The target was the ribosome-associated translation inhibitor RaiA from a Gemmatimonadota bacterium, possibly just one domain of it: MKVEIVARHCELDDALREKAESIVDRWPRYDSSASHARLAFDVQGSSHTVDAQVWRDRHEPVAAKGEGGDFRAALDEVDERIRRILRKDKQKRSKHQTEPADFPG

The starting binder was this antibody Fv: VH: QVQLLESGAVLARPGTSVKISCKASGFNFTWWIMHWVKQRPGQGLEWIGGNDPEDGEIMYDPKFQGRVTITADTSTSTVFMELSSLRSEDTAVYYCARSKRGGLGYWGQGTLVTVSS VL: DIQMTQSPSSLSASVGDRVTITCKASQDIENLLSWYQQKPEKAPKSLIYYSYYLEDGVPSRFSGSGSGTDYTLTISSLQPEDFATYYCLQYYGYPFTFGGGTKVEIK

The predicted pose of the binder on its target:
Amino acid sequence: MKVEIVARHCELDDALREKAESIVDRWPRYDSSASHARLAFDVQGSSHTVDAQVWRDRHEPVAAKGEGGDFRAALDEVDERIRRILRKDKQKRSKHQTEPADFPG
Amino acid sequence: QVQLLESGAVLARPGTSVKISCKASGFNFTWWIMHWVKQRPGQGLEWIGGNDPEDGEIMYDPKFQGRVTITADTSTSTVFMELSSLRSEDTAVYYCARSKRGGLGYWGQGTLVTVSS
Amino acid sequence: DIQMTQSPSSLSASVGDRVTITCKASQDIENLLSWYQQKPEKAPKSLIYYSYYLEDGVPSRFSGSGSGTDYTLTISSLQPEDFATYYCLQYYGYPFTFGGGTKVEIK
């Protein structure tokens, strides 16, 4: 899976970048159609955020945000949310439901 | 920089065991899956198994289940593969590899295990 | 287990030729396929992941394509340093499985 890491109002050390890459590397296990992701790291005051967008082949993108007192906490939250979204949506598709696949947005 | 340093070549007799190692550096050992791959002389690549430190799972190809044991020591950033009841068909180069983007992005230089009577 | 059938097992080509290598999976692997190059007595080198993304530093003459069960590695203009054996790997599910390999020989 391809990953783009963007830093806004901050700089990211090598360890945090490595952790982000290791997390994204596991996302296709939950939905193999996930082809690339963008993680945007931002800090305002003491609030650290990570916004994740995950593009999928032939399916709508998924997105989530994590917040925390540091970037590691924010990254862990966004990972948990993305894993949950990917798992739930993949499960729905695998059961061959009669509804349209994904909703836009 | 990512480096995987494998242990030296081994000459072993049939029916014995061998344990080979792969020492990792340049990355956070517990964040990535480590794999073992077999290649017999003049033949193709065969995945043996892996260690996922996130959940502590060890995965094996069923063809190797029961004769291969994969372990890791996080304090030394080292993954091990032990192969028991050695046979002549176990003569091969054994590679360790680290996951990257789901596939096998970084490789050790391989450990030759020779089984001869 | 997901079986990977790689073809051809060997080929001969001239410098500048377009080379195509195929892997066929026994089930849909959803683009979770990587390509490797191995030179004699060396470890494999990763070329492509997710069926079509090039690894950093891999020359642009290498490309991957395909979907579902059918995947292709293409070398658009074969160079002398491309003499090697090529393998596909599915990482859709455990156990991971390699194709049988394709030995590319330069005429």
């Amino acid at each position: 899976m391809k990953v783009e890491i963007v830093a806004r109002h901050c700089e990211l050390d090598d360890a945090l970048r490595e952790k982000a890459e290791s997390i994204v590397d596991r996302w296709p296990r939950y939905d193999s159609s996930a082809s690339h992701a963008r993680l945007a790291f931002d800090v305002q005051g003491s609030s650290h955020t990570v916004d994740a967008q995950v593009w999928r082949d032939r399916h709508e993108p998924v997105a989530a945000k994590g917040e925390g007192g540091d970037f590691r906490a924010a990254l862990d939250e966004v990972d948990e949310r993305i894993r949950r979204i990917l798992r739930k949506d993949k499960q729905k598709r695998s059961k061959h439901q009669t509804e349209p696949a994904d909703f836009p947005g | 920089q990512v480096q995987l340093l494998e242990s030296g070549a081994v000459l072993a007799r049939p029916g014995t065991s061998v344990k080979i190692s792969c020492k990792a550096s340049g990355f956070n050992f517990t964040w990535w899956i480590m794999h073992w791959v077999k290649q017999r002389p003049g033949q193709g690549l065969e995945w043996i198994g892996g260690n996922d430190p996130e959940d502590g799972e060890i995965m094996y190809d069923p063809k190797f289940q029961g004769r291969v044991t994969i372990t890791a020591d996080t304090s030394t950033s080292t993954v091990f593969m032990e192969l028991s009841s050695l046979r002549s068909e176990d003569t091969a180069v054994y590679y360790c590899a680290r996951s990257k983007r789901g596939g096998l992005g970084y490789w050790g230089q391989g450990t030759l295990v020779t089984v001869s009577s | 287990d997901i079986q990977m059938t790689q073809s051809p097992s060997s080929l001969s080509a001239s410098v500048g030729d377009r080379v195509t290598i195929t892997c066929k999976a026994s089930q849909d692997i959803e683009n979770l396929l990587s390509w490797y190059q191995q030179k004699p007595e060396k470890a494999p080198k990763s070329l492509i992941y997710y069926s079509y993304y090039l690894e950093d530093g891999v020359p642009s003459r290498f490309s991957g394509s395909g979907s579902g069960t059918d995947y292709t590695l293409t070398i658009s203009s074969l160079q002398p340093e491309d003499f090697a054996t090529y393998y596909c790997l599915q990482y859709y599910g455990y156990p991971f499985t390699f194709g049988g390999g394709t030995k590319v020989e330069i005429k």

The site on RaiA included a helical stretch from Ala15 to Tyr30, helical Arg83 and Lys90, Ser35 in a strand, and loop residues Met1, Lys2, Ser32, Ser33 and Asp57. Antibody residues are labelled heavy-chain or light-chain and numbered sequentially along each chain; unlabelled residues are the target's. Every structure and outcome here was computed, not measured.

The first design combined heavy-chain Gly50→Arg with light-chain Tyr50→Lys and Tyr53→Met, and the predicted effect on binding was favorable. In CDR-L2, light-chain Tyr50 had hydrogen-bonded to Asp57 and the Ser33 backbone. The positively charged lysine formed a salt bridge with Asp57 and bonded to the Ser32 backbone. The methionine only grazed Lys2 and Ser35, where tyrosine had packed, and heavy-chain position 50 had no stable contact before or after. The salt bridge was a plausible benefit, though not tested alone. All three mutations went into the running best.

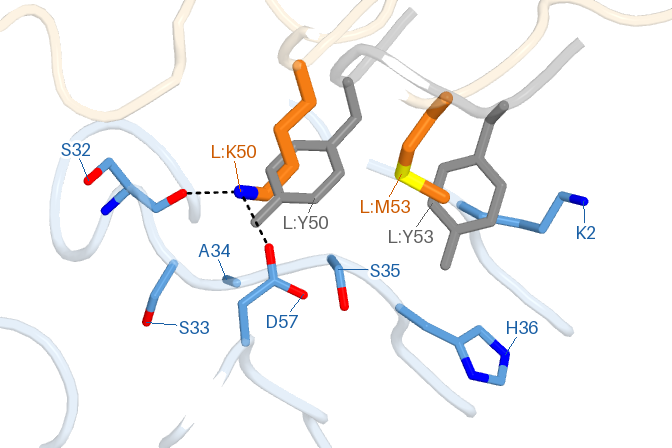
Light-chain Tyr50→Lys and Tyr53→Met near Lys2, Ser32, Ser35 and Asp57, with old side chains gray, new ones orange and target residues blue. Dashes in these pictures mark polar contacts in a single prediction; the text goes by what most predictions agree on, which may be fewer bonds.

For the light-chain Met53→Tyr reversion, predicted affinity declined sharply. The ring packed against Lys2 and Ser35 again, but heavy-chain Ile33 lost its packing on Arg26, as did light-chain Tyr52 on Asp57. The flexible methionine may have let the rest of the interface settle better.

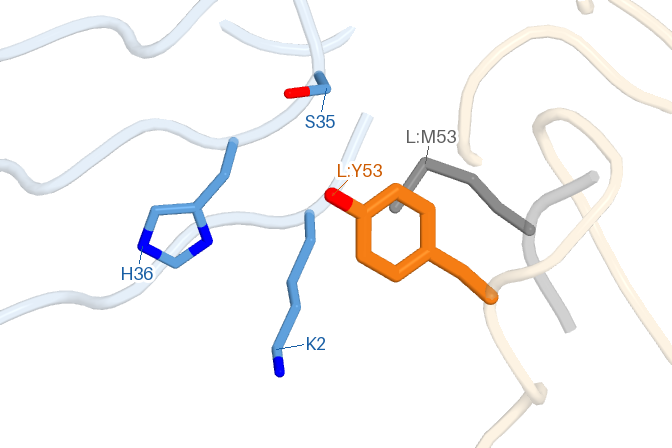
Light-chain Met53→Tyr beside Lys2, Ser35 and His36.

Under light-chain Glu30→Ser, the modelled interface became much weaker. This CDR-L1 glutamate had hydrogen-bonded to Ser32 and formed a salt bridge with Lys90. The variant could not be placed reliably, perhaps because serine lacks both the charge and the reach.

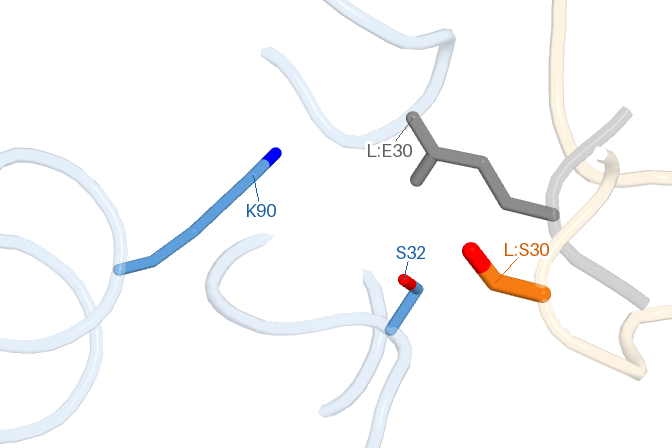
Light-chain Glu30→Ser beside Ser32 and Lys90.

Heavy-chain Asp52→Thr came out strongly unfavorable for predicted binding. The CDR-H2 aspartate had formed salt bridges with Arg26 and Arg29, which neutral threonine cannot do. No dependable binding geometry emerged.

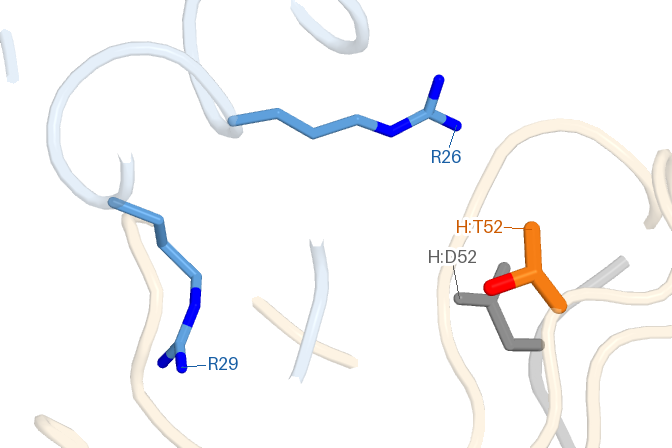
Heavy-chain Asp52→Thr beside Arg26 and Arg29.

For heavy-chain Gly102→Lys with light-chain Leu32→Ile, computed affinity fell steeply. The CDR-H3 glycine had brushed Asp25, and the CDR-L1 leucine had packed on Ser32. A long lysine could have crowded the helix, or isoleucine's branching could have fitted poorly, but the model was too uncertain to say.

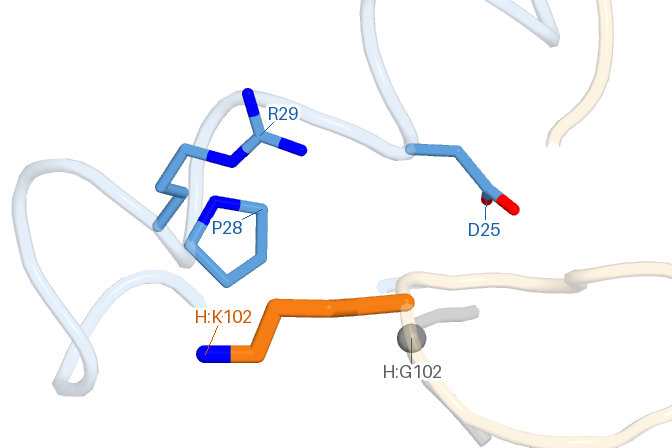
Heavy-chain Gly102→Lys near Asp25, Pro28 and Arg29, with the variant overlaid on the earlier design's pose.

With heavy-chain Arg101→Asn and light-chain Leu32→Asn, the interface was predicted to strengthen. The heavy-chain asparagine kept the arginine's backbone hydrogen bond to Asp25, and also packed on Met1 and bonded to its backbone. The light-chain asparagine traded leucine's packing for a hydrogen bond to the Ser32 backbone. Amides suit exposed backbone groups, so either could have helped, although heavy-chain Arg50 now sat near the like-charged Arg29. Both mutations joined the running best.

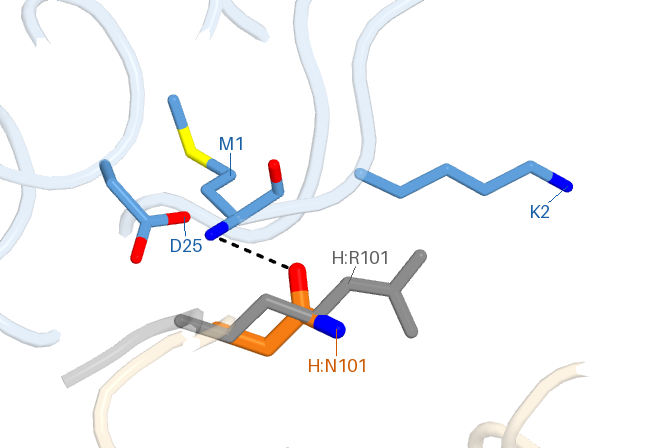
Heavy-chain Arg101→Asn beside Met1, Lys2 and Asp25.

Light-chain Asn32→Gln had a favorable effect on predicted binding. One methylene longer, glutamine kept the bond to the Ser32 backbone and also packed against that residue, seemingly combining what leucine and asparagine had each offered. Heavy-chain Arg50 no longer crowded Arg29, though some light-chain packing on Lys2 and Ser35 was lost. This became the running best.

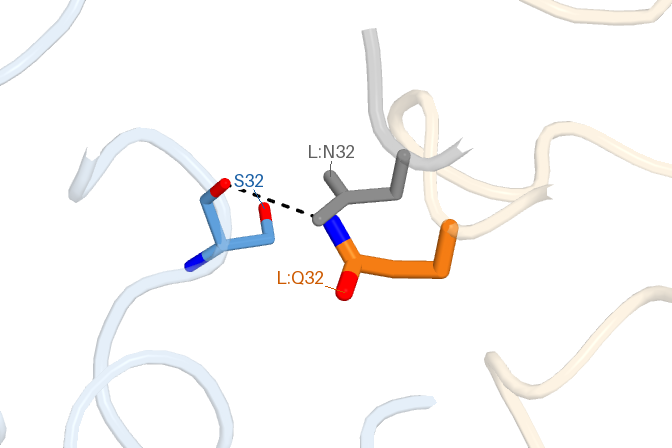
Light-chain Asn32→Gln beside Ser32.

For the heavy-chain Asn101→Asp variant, expected affinity dropped a long way. Asparagine had linked the Met1 backbone and Asp25, whereas the variant had no trustworthy pose. Aspartate has nearly the same shape, but its side chain cannot donate a hydrogen bond and may have been repelled by Asp25.

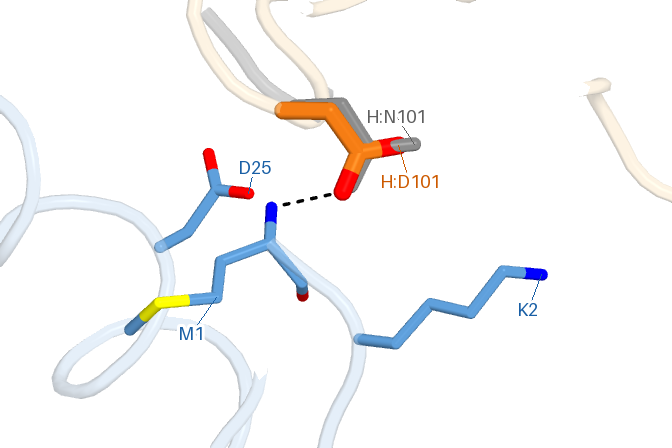
Heavy-chain Asn101→Asp beside Met1, Lys2 and Asp25.

Under light-chain Tyr52→Ser, the predicted interface weakened greatly. The tyrosine had packed on Asp57 and hydrogen-bonded to it. Serine, probably too short to deliver its hydroxyl there, made no lasting contact, and neighboring light-chain Met53 lost its packing on Lys2.

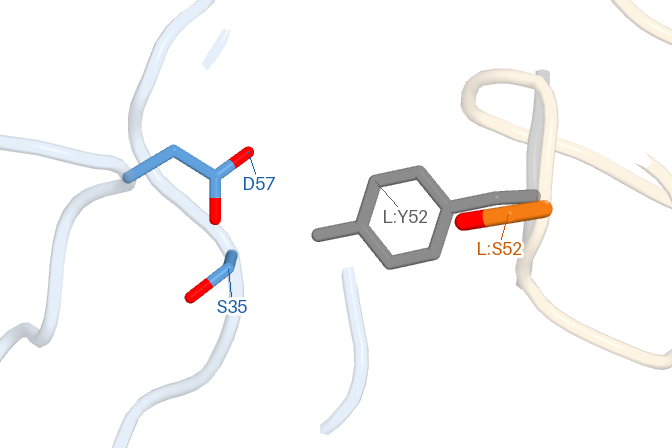
Light-chain Tyr52→Ser near Ser35 and Asp57.

Heavy-chain Asn101→Gln was highly unfavorable for modelled binding. It kept the amide that had bonded to the Met1 backbone, yet gave no reliable complex. Since the longer arginine had been accommodated earlier, the trouble was more likely the amide's placement than size alone.

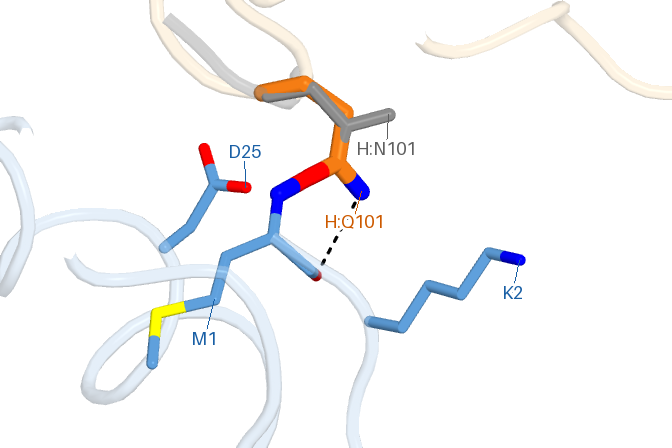
Heavy-chain Asn101→Gln beside Met1, Lys2 and Asp25.

For light-chain Tyr92→Ser, predicted affinity improved. This CDR-L3 tyrosine had only skimmed Phe103 near the target's C-terminus, and serine had no consistent contact, so the contacts did not explain the gain. The serine stayed in the running best.

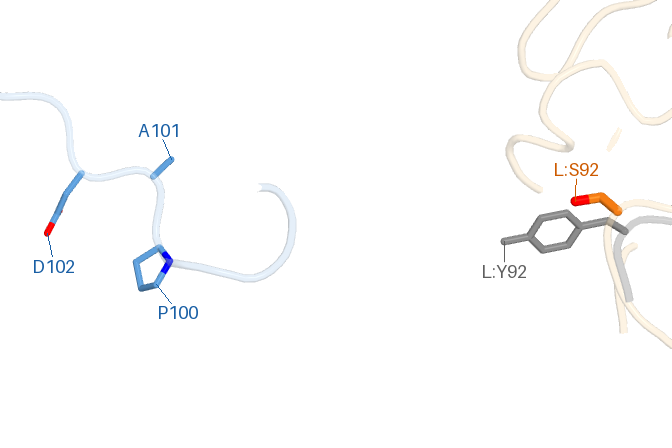
Light-chain Tyr92→Ser near Pro100, Ala101 and Asp102.

With heavy-chain Trp31→Ile and Asp52→Glu plus light-chain Lys50→Leu, the computed interface became far weaker. The CDR-H1 tryptophan had lain across Ala15, Glu18 and Lys19, a surface isoleucine would cover less well. Glutamate kept the charge facing Arg26 and Arg29 but changed its reach, while leucine could not form a salt bridge with Asp57. The pose was uncertain, and no single mutation could be blamed.

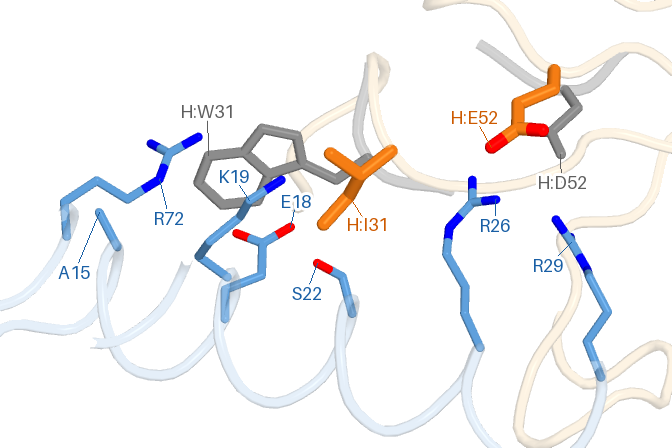
Heavy-chain Trp31→Ile and Asp52→Glu near Ala15, Glu18, Lys19, Arg26 and Arg29, with the variant overlaid on the earlier design's pose.

Heavy-chain Asp52→Thr, now made on the updated running best, was again very unfavorable for predicted binding. This time the model showed threonine without a stable contact, and the bridges to Arg26 and Arg29 gone. Heavy-chain Glu54 swapped Arg83 for Lys19, and heavy-chain Trp31 gained a backbone bond to Arg26, but these apparently did not compensate.

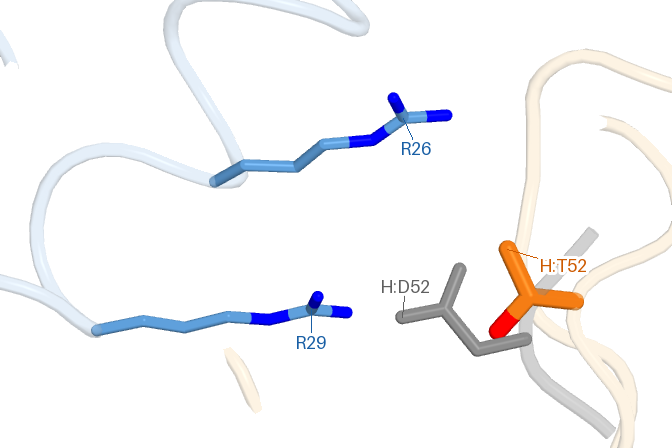
Heavy-chain Asp52→Thr beside Arg26 and Arg29.

For heavy-chain Glu54→Ala with Gly102→Lys, modelled affinity declined heavily. Alanine removed the carboxylate that had bridged Arg26 and Arg83, and lysine again added bulk near Asp25. The complex could not be modelled with confidence. Both designs carrying this lysine fared badly, but neither isolated it.

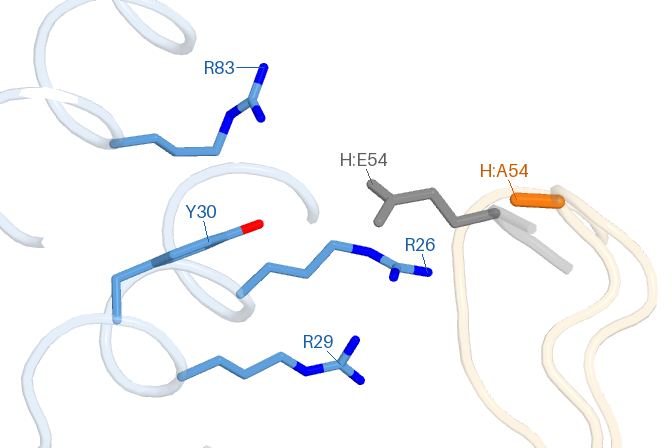
Heavy-chain Glu54→Ala near Arg26, Arg29, Tyr30 and Arg83.

Under heavy-chain Phe27→Pro, the interface was expected to be much weaker. The phenylalanine had hardly met Glu18, and proline made no regular contact. Next door, heavy-chain Asn28 lost its backbone bond to Glu18 and engaged it through the side chain instead. Losing the ring or stiffening the backbone may have reshaped CDR-H1.

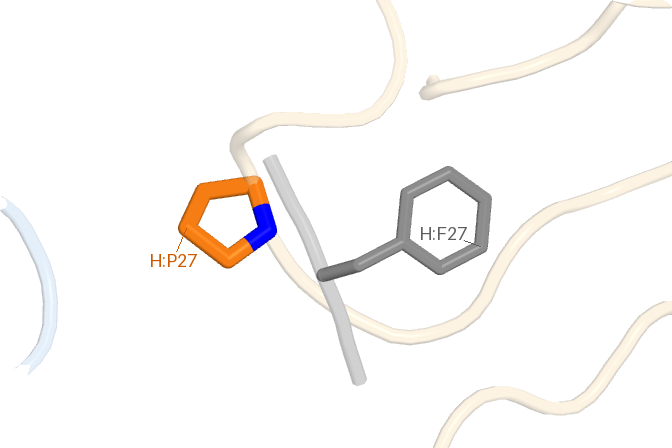
Heavy-chain Phe27→Pro, with the old binder overlaid on the new pose and no target residue close enough to draw.

Heavy-chain Pro53→Gly was roughly neutral for predicted binding. Proline's faint contact with Arg26 disappeared and heavy-chain Glu54 lost its bridge to Arg83, while heavy-chain Trp31 gained a backbone bond to Arg26. These changes may have offset each other, and the running best kept proline.

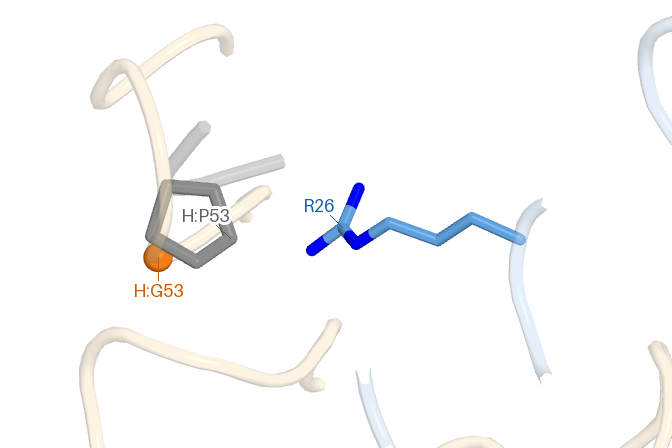
Heavy-chain Pro53→Gly beside Arg26.

The best design overall carried heavy-chain Gly50→Arg and Arg101→Asn with light-chain Leu32→Gln, Tyr50→Lys, Tyr53→Met and Tyr92→Ser. It was predicted to bind far better than the start, with a confidently modelled interface.

Its sequence was: VH: QVQLLESGAVLARPGTSVKISCKASGFNFTWWIMHWVKQRPGQGLEWIGRNDPEDGEIMYDPKFQGRVTITADTSTSTVFMELSSLRSEDTAVYYCARSKNGGLGYWGQGTLVTVSS VL: DIQMTQSPSSLSASVGDRVTITCKASQDIENQLSWYQQKPEKAPKSLIYKSYMLEDGVPSRFSGSGSGTDYTLTISSLQPEDFATYYCLQYSGYPFTFGGGTKVEIK

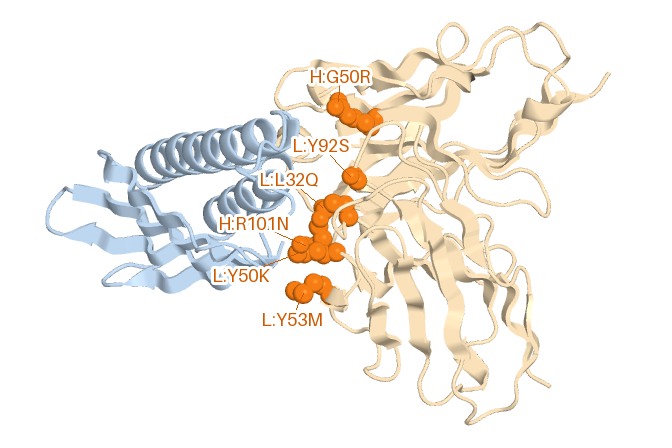
The whole final complex, with the target pale blue, the binder pale orange and side chains that differ from the start as orange spheres.

Taken together, the predictions favored acidic side chains facing the target's basic ones: heavy-chain Asp52 for Arg26 and Arg29, light-chain Glu30 for Lys90 and, less certainly, heavy-chain Glu54 for Arg26 and Arg83. Heavy-chain Trp31 and Trp32 covered the helix from Ala15 to Asp25, though neither was tested alone. Neutral amides of the appropriate length suited exposed backbone, with heavy-chain Asn101 at Met1 and light-chain Gln32 at Ser32. Asp57 was served by the positive charge of light-chain Lys50 and the long reach of light-chain Tyr52. Methionine at light-chain 53 and serine at light-chain 92 were preferred to tyrosine.

The predictions argued against neutralizing heavy-chain Asp52, shortening light-chain Glu30 or Tyr52 to serine, and putting aspartate or glutamine at heavy-chain 101 or proline at heavy-chain 27. Lysine at heavy-chain 102 remained suspect.